# Side-chain swaps in a nanobody against a glycine cleavage H protein

Target sequence: MADGNEVRDDRYYSKTHEWILIEGDTAKIGMTDYAQEQMSELVYAELPAVGKKYQQGDLFGQVESIKTVAAVNCPADCEVMEINSEIMNDPLIINQSPYDKGWFAVVKIDKPDLSNLLNPEEYRKHIGL

Starting nanobody sequence: DVQLVESGGGLVQPGGSLRLSCAASGRTVRLMATGWFRQAPGKEREFVVAIRPNGNTEDAVSLEGRFTISRDNAKNTVYLQINSLRPEDTAVYYCASILGGLFIERFDEDDVDYWGQGTLVTVSS

Predicted structure:
Amino acid sequence: MADGNEVRDDRYYSKTHEWILIEGDTAKIGMTDYAQEQMSELVYAELPAVGKKYQQGDLFGQVESIKTVAAVNCPADCEVMEINSEIMNDPLIINQSPYDKGWFAVVKIDKPDLSNLLNPEEYRKHIGL
Amino acid sequence: DVQLVESGGGLVQPGGSLRLSCAASGRTVRLMATGWFRQAPGKEREFVVAIRPNGNTEDAVSLEGRFTISRDNAKNTVYLQINSLRPEDTAVYYCASILGGLFIERFDEDDVDYWGQGTLVTVSS
């Protein structure tokens, strides 16, 4: 079940392996299939604070496996509207469904700076595909 | 915002040893890859050694293992131990960090997110 190469065509990506799916003035944020594969099975996820504003590049959260810890960096300026409490209870959801059930937060955005993000094809090249 | 401050540079004799420090602020060194580059007079900046969040290290093959990196998470500091110093090691040594550095195959200058100001090491001839 190694899916570490899936890249969705409907969202943008950071060089640090976060995805952002923009839907008008809101967006969902999570970590990529590549990143979850490199981490192996996750045992802990720390999510951002609801109501807090973040800038692109800020520490947005973190994930831990038995092997290591990785930062989740904020992919765009935003305000957190909702977090996915299910992945705090069961971090393996991120491994199993990084793009669908494994989202971290729903955020409000205003004119996000896409110049520092990768489109799907650029991200494929970034991870060696 | 991450800041990196190097210290420990100075004048040393050939064959000696020196330990450089890179004190980080703004983000824990557990959550980023941190490493060292150097730039000798009239030369391009070159990679020396790095440590990833998982503790794995990478060093420049040409330096023959004389450069050792370590990390103290409690002090949020990364160290460069330089042994068997040679006159060609004379350079400004820069601390550097890459925020997504756990996932990269190599510690590449083009991926560096934050640089320190540098500390001068002079090895007498």
């Amino acid at each position: 079940m190694a899916d570490g190469n899936e890249v969705r065509d409907d969202r943008y990506y950071s060089k640090t392996h976060e995805w952002i799916l923009i839907e008008g003035d809101t967006a969902k944020i999570g970590m990529t299939d590549y990143a979850q594969e490199q981490m192996s099975e996750l045992v802990y996820a720390e999510l951002p604070a609801v109501g807090k504003k973040y800038q692109q590049g800020d520490l947005f959260g973190q994930v831990e496996s038995i092997k290591t810890v990785a930062a989740v960096n904020c992919p765009a300026d935003c305000e957190v509207m909702e977090i996915n409490s299910e992945i705090m209870n069961d971090p393996l959801i991120i491994n199993q469904s990084p793009y669908d059930k494994g989202w971290f937060a729903v955020v409000k955005i205003d004119k996000p700076d896409l110049s520092n993000l990768l489109n799907p094809e650029e991200y494929r090249k970034h991870i060696g595909l | 915002d991450v800041q990196l401050v190097e210290s420990g540079g100075g004048l040393v004799q050939p064959g000696g040893s020196l330990r450089l420090s890179c004190a980080a602020s703004g983000r824990t060194v557990r959550l980023m890859a941190t490493g060292w580059f150097r730039q000798a007079p009239g030369k391009e900046r070159e990679f020396v050694v790095a440590i990833r969040p998982n503790g794995n290290t990478e060093d420049a093959v040409s330096l023959e293992g004389r450069f050792t990196i370590s990390r103290d998470n409690a002090k949020n500091t990364v160290y460069l131990q330089i042994n068997s110093l040679r006159p060609e090691d004379t350079a400004v040594y820069y601390c550097a960090s890459i925020l997504g550095g756990l996932f990269i195959e190599r510690f590449d200058e083009d991926d560096v997110d934050y640089w320190g100001q540098g500390t001068l090491v002079t090895v007498s001839s």

The target was the probable glycine cleavage system H protein of Candidatus Methanomassiliicoccus intestinalis, and the binder a 125-residue nanobody (VHH). Residues are numbered sequentially along each chain, not by an antibody scheme. All structures and outcomes here were computed, and real binding may differ.

The site lay along the target strand from Thr68 to Asn73. On one side, the binder's CDR1 loop set Leu31 against Leu59, Val69, Ala70 and Ala71, while its Arg27 hydrogen-bonded to Asn73 and the Gly57 backbone. On the other, CDR3 rested Leu102 on Thr68 and put Phe103 in a pocket formed by His17, Ala70 and the helical residues Ala35, Gln38 and Met39. Each round began from the best design so far, called the reference.

## Round 1: asparagine 54 to glutamate

In a word, the prediction for this CDR2 swap was neutral. Both side chains only grazed target Lys67 and Thr68. Elsewhere, binder Arg30 gained a salt bridge to target Glu64 and Phe103 lost some packing, with no net advantage. The starting design remained the reference.

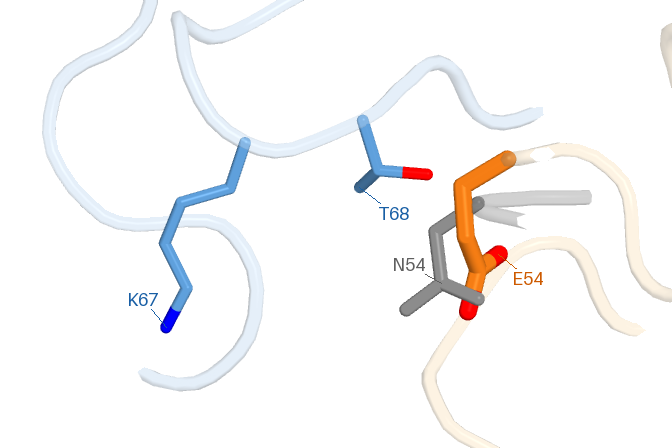
Asparagine 54 (gray) to glutamate (orange), beside target Lys67 and Thr68 (blue). Dashes in these pictures mark polar contacts in a single prediction; the description keeps to bonds found in a majority of the models.

## Round 2: glycine 55 to aspartate

Compared with the reference, this swap was predicted to preserve affinity. Neither residue made steady contact with the target from this CDR2 position, and the glycine stayed.

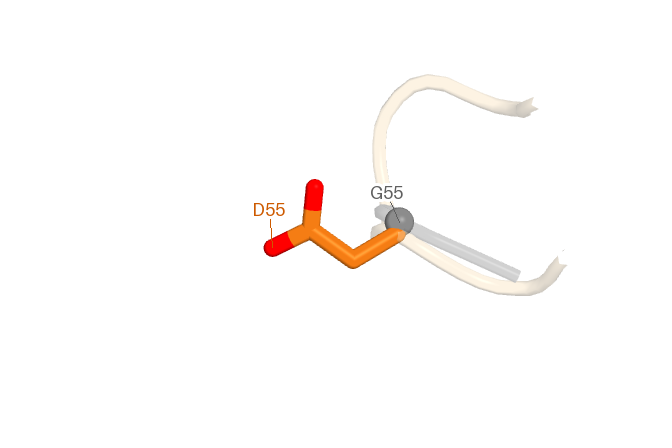
Glycine 55 to aspartate, with no target residue near enough to draw.

## Round 3: methionine 32 to tyrosine

In this CDR1 variant, modelled recognition of the target improved. The methionine had no steady partner, whereas the tyrosine lay against target Ala71 and Asn73 and hydrogen-bonded to the latter. Binder Arg27 gave up its contacts, but Arg30 and Leu31 engaged target Gln62, and Pro53 met target Val69. An idle position had apparently become an anchor, and Tyr32 was carried forward.

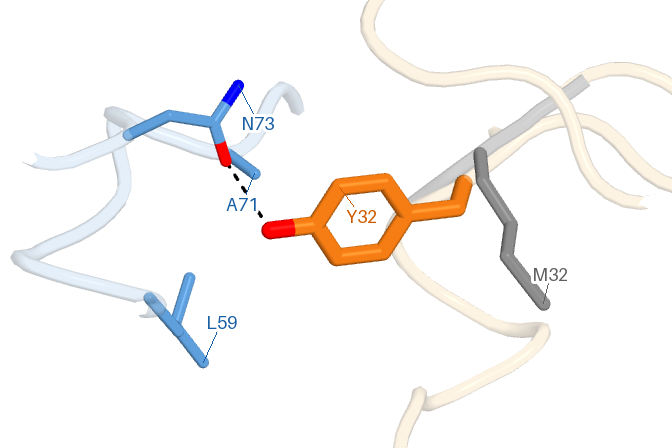
Methionine 32 to tyrosine, with target Leu59, Ala71 and Asn73.

## Round 4: phenylalanine 103 to tyrosine

The computed verdict on this CDR3 swap was an impaired binder. The ring kept target His17, Ala35 and Gln38 but lost Met39, and binder Leu99 came away from target Thr16 and Asn73. The loop, as it then stood, may have been unable to house the hydroxyl without shifting. The swap was dropped.

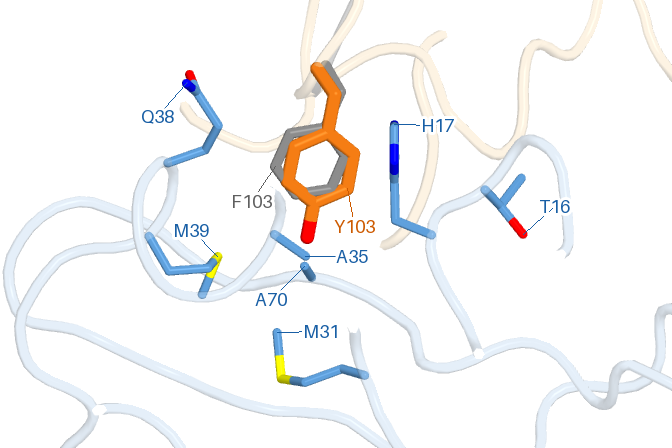
Phenylalanine 103 to tyrosine, among target His17, Ala35, Gln38 and Met39.

## Round 5: leucine 99 to alanine

Carrying this CDR3 swap, the nanobody was expected to bind better than the reference. Leucine had leaned on target Thr16 and Asn73; alanine instead hydrogen-bonded to Asn73 through its backbone. Removing bulk probably let the main chain approach. Binder Leu102 lost target Thr68, and Phe103 lost Met39, but the variant still became the reference.

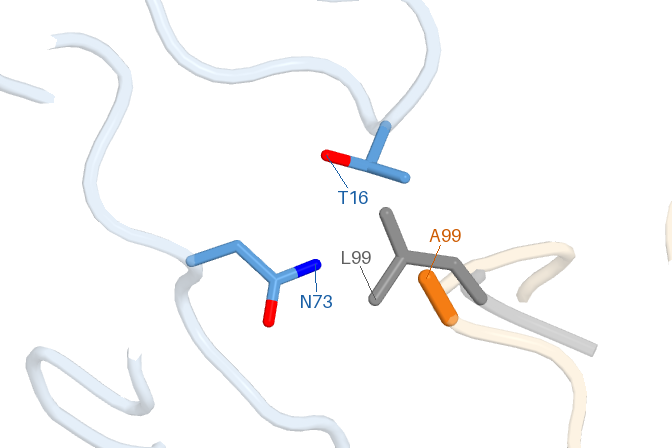
Leucine 99 to alanine, next to target Thr16 and Asn73.

## Round 6: phenylalanine 103 to tyrosine and isoleucine 104 to alanine

If I had to sum up the prediction for this CDR3 pair in a word, it would be better. Phe103 by then contacted only target Gln38, and the tyrosine lay against Lys67 instead. Ile104 had no steady contact, and Ala104 merely brushed Gln38.

These contacts hardly explained the gain. The tyrosine that had hurt in round 4 now sat in a loop with alanines at 99 and 104, so context may have mattered, but neither swap could be credited alone. Both were kept.

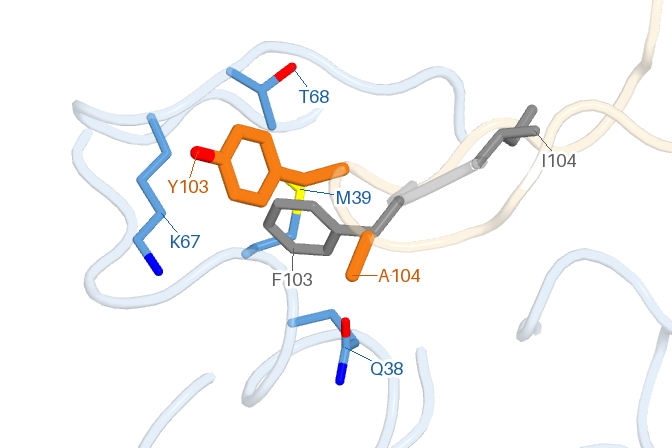
Phenylalanine 103 to tyrosine and isoleucine 104 to alanine, with target Gln38, Met39, Lys67 and Thr68.

## Round 7: leucine 102 to serine

This CDR3 swap was predicted to enhance affinity over the reference. Leu102 had come to occupy the pocket, touching target His17, Tyr34, Ala35, Gln38 and Met39. Serine instead sat against Ala70 and hydrogen-bonded to the Val69 backbone, while binder Tyr103 gained target Ala35, Met39 and Ala70.

My reading is that two large neighbours had competed for one pocket, and shrinking one gave each its own role. Ser102 was kept, although the Ala99 hydrogen bond was absent from this model.

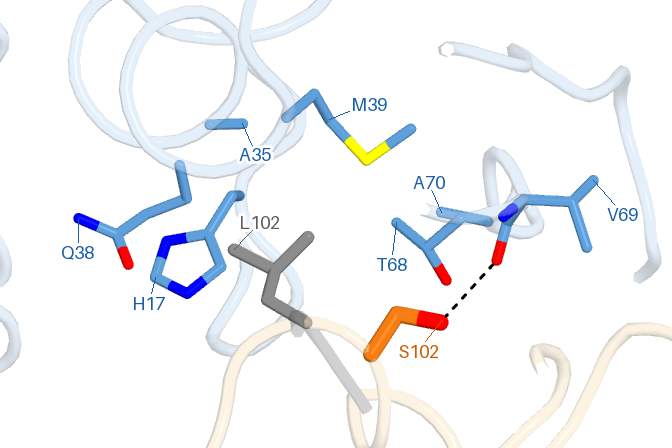
Leucine 102 to serine, with target His17, Met39, Val69 and Ala70.

## Round 8: tyrosine 32 to phenylalanine

Predicted recognition in this variant was far poorer than in the reference. Tyr32 had rested against target Leu59, Ala71 and Asn73 and hydrogen-bonded to Asn73. With phenylalanine, the nanobody could not be placed reliably, so there were no new contacts to read. Since only the hydroxyl had gone, its hydrogen bond was probably important. The tyrosine stayed.

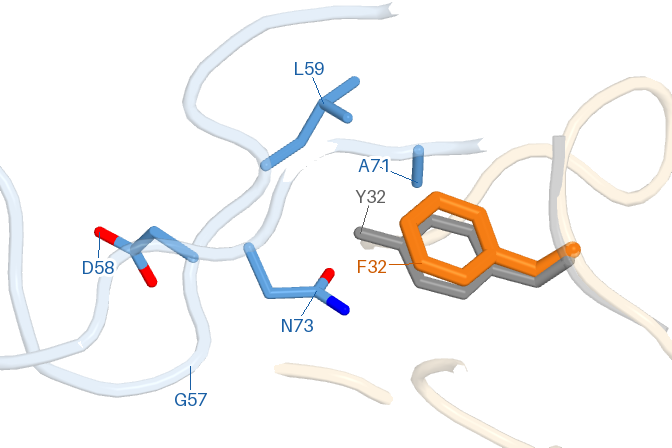
Tyrosine 32 to phenylalanine, overlaid on the reference pose near target Leu59, Ala71 and Asn73.

## Round 9: glutamate 105 to aspartate

The modelled verdict here was an equivalent binder. The swap shortened a CDR3 side chain while keeping its charge, and neither version held on to the target. The reference was unchanged.

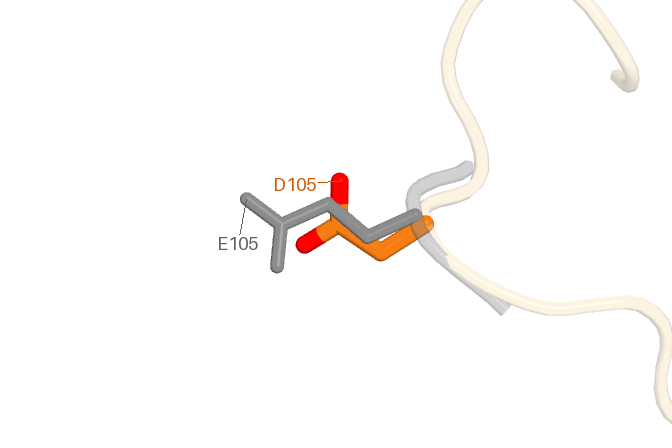
Glutamate 105 to aspartate, with no target residue in drawing range.

## Round 10: tyrosine 32 to arginine and tyrosine 103 to leucine

With these two swaps, the nanobody was expected to bind far worse than the reference. They removed both the CDR1 ring at target Asn73 and the CDR3 ring in the pocket, and no trustworthy pose emerged. Flexible arginine and smaller leucine were plausibly poor substitutes for flat, rigid rings, but the damage could not be divided between them. Neither was kept.

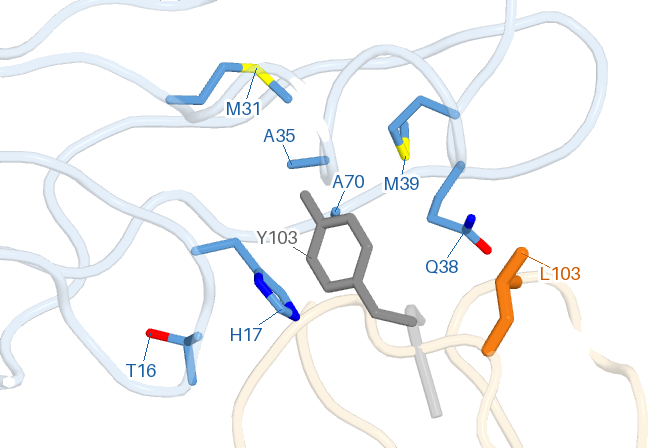
Tyrosine 103 to leucine, overlaid on the reference pose among target His17, Ala35, Gln38, Met39 and Ala70.

## Round 11: arginine 52 to phenylalanine and asparagine 56 to arginine

The one-word prediction for this CDR2 pair was better. Neither position touched the target steadily before or after, so the contacts offered no explanation. An effect on loop shape was possible, though speculative. The two went into the reference together.

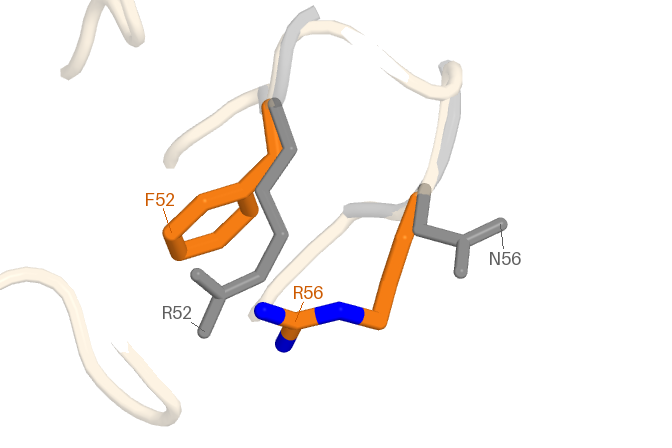
Arginine 52 to phenylalanine and asparagine 56 to arginine, with no target residue close enough to show.

## Round 12: asparagine 54 to tyrosine

Against the reference, this swap was predicted to reduce affinity. Asn54 had rested on target Thr68; tyrosine spread over Ile66, Lys67 and Thr68 and hydrogen-bonded to the Ile66 backbone. However, the salt bridge from binder Arg30 to target Glu64, by then part of the reference, disappeared. The local gains may have cost a better fit elsewhere, and Asn54 stayed.

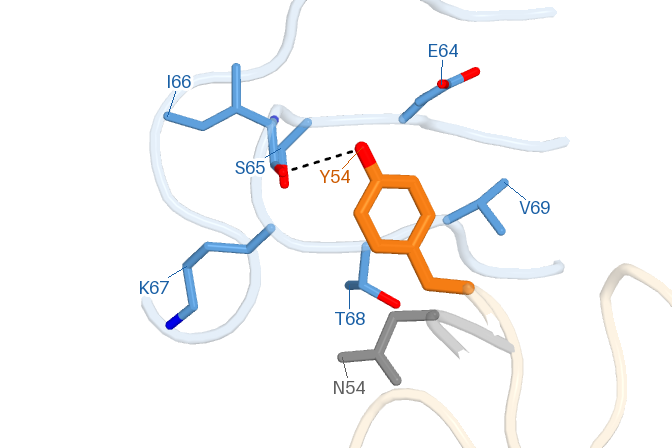
Asparagine 54 to tyrosine, along the target stretch from Glu64 to Val69.

## Round 13: tyrosine 32 to threonine

Computed recognition was poorer in this variant. Threonine kept none of the tyrosine's contacts with target Leu59, Ala71 and Asn73, presumably because it was too short. Binder Arg27 returned to the target's Gly57 backbone, among other shifts, but the Arg30 salt bridge was lost. Taken with round 8, this suggested that the position needed both ring and hydroxyl. Tyr32 was retained.

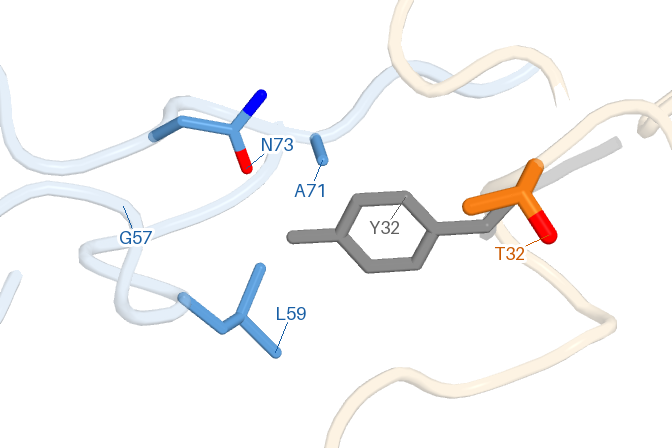
Tyrosine 32 to threonine, with target Gly57, Leu59, Ala71 and Asn73.

## Round 14: serine 102 to isoleucine

The predicted verdict was a weaker binder. Isoleucine touched target His17, Met39 and Ala70 but had no hydroxyl to offer the Val69 backbone. Binder Tyr103 lost target Ala70, and Arg30 lost its salt bridge. Like leucine before it, isoleucine seemed to intrude on the neighbouring ring's space, so serine remained.

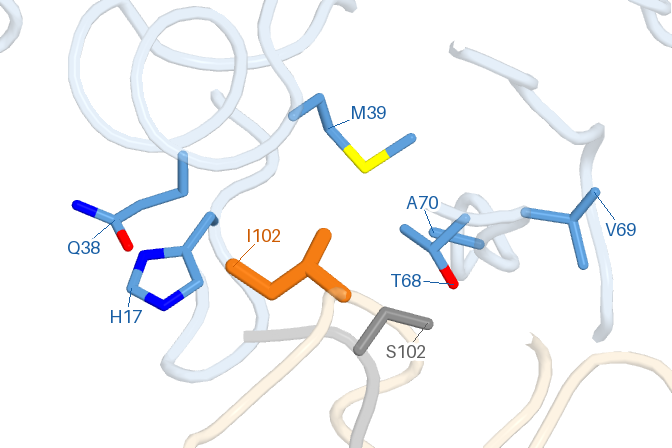
Serine 102 to isoleucine, with target His17, Met39, Val69 and Ala70.

## Round 15: proline 53 to glutamine and alanine 99 to leucine

Carrying these CDR2 and CDR3 swaps, the nanobody was greatly impaired in predicted binding. Gln53 settled against target Val69, which proline had only skimmed. Leu99 lost the backbone hydrogen bond to target Asn73, present again in the reference, and made only glancing contact with Thr16 and Asn73. Binder Tyr32 also lost its packing against Leu59 and Asn73, as Arg27 moved back to Gly57 and Asn73.

Bulk at 99 was a reasonable suspect after round 5, but losing the rigid proline could also have contributed. Both swaps were dropped.

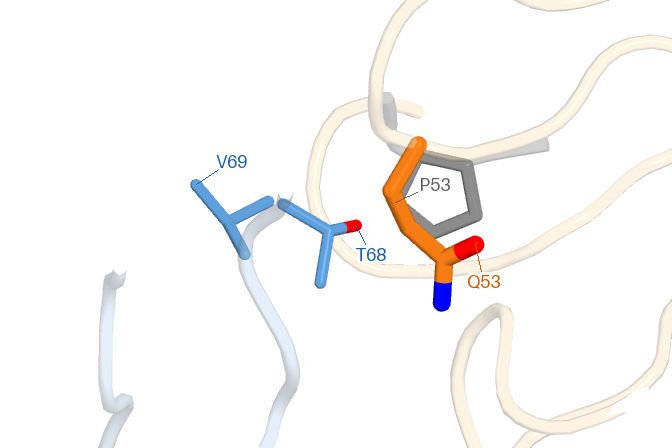
Proline 53 to glutamine, beside target Thr68 and Val69.

## The final design

The best design was the one from round 11, predicted to be far better than the start and modelled with a confident interface. It carried Tyr32, Phe52, Arg56, Ala99, Ser102, Tyr103 and Ala104.

Final sequence: DVQLVESGGGLVQPGGSLRLSCAASGRTVRLYATGWFRQAPGKEREFVVAIFPNGRTEDAVSLEGRFTISRDNAKNTVYLQINSLRPEDTAVYYCASIAGGSYAERFDEDDVDYWGQGTLVTVSS

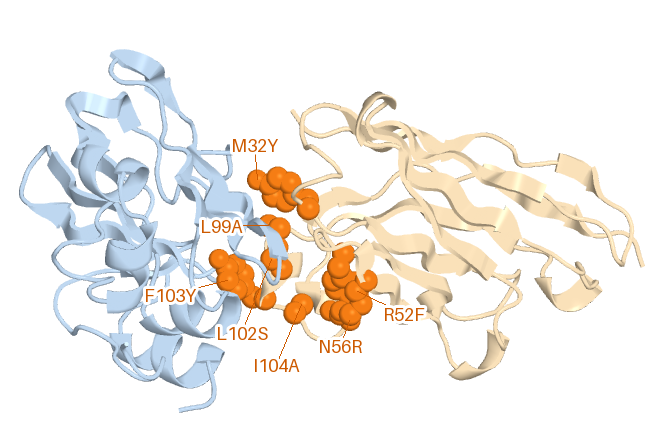
The final complex, with the target pale blue, the binder pale orange and the side chains changed from the start as orange spheres.

## What this target wants from a binder

In CDR1, the predictions favored tyrosine at 32, with a ring to cover target Leu59 and Ala71 and a hydroxyl to reach Asn73. Beside it, hydrophobic Leu31 lay against target Leu59, Gln62 and Val69, and positively charged Arg30 paired with Gln62 and Glu64, although neither position was varied.

In CDR3, they favored small residues around one aromatic ring: alanine at 99 for a backbone approach to target Asn73, serine at 102 to bond to the Val69 backbone, and Tyr103 in the pocket of His17, Ala35, Gln38, Met39 and Ala70. That tyrosine was favored only when it arrived with Ala104, after Ala99 was in place. Phe52 and Arg56 were likewise supported only as a pair.

The predictions argued against replacing Tyr32, and against bulky side chains at 54, 99 or 102, even where these added local contacts. Acidic swaps at 54, 55 and 105 made little difference.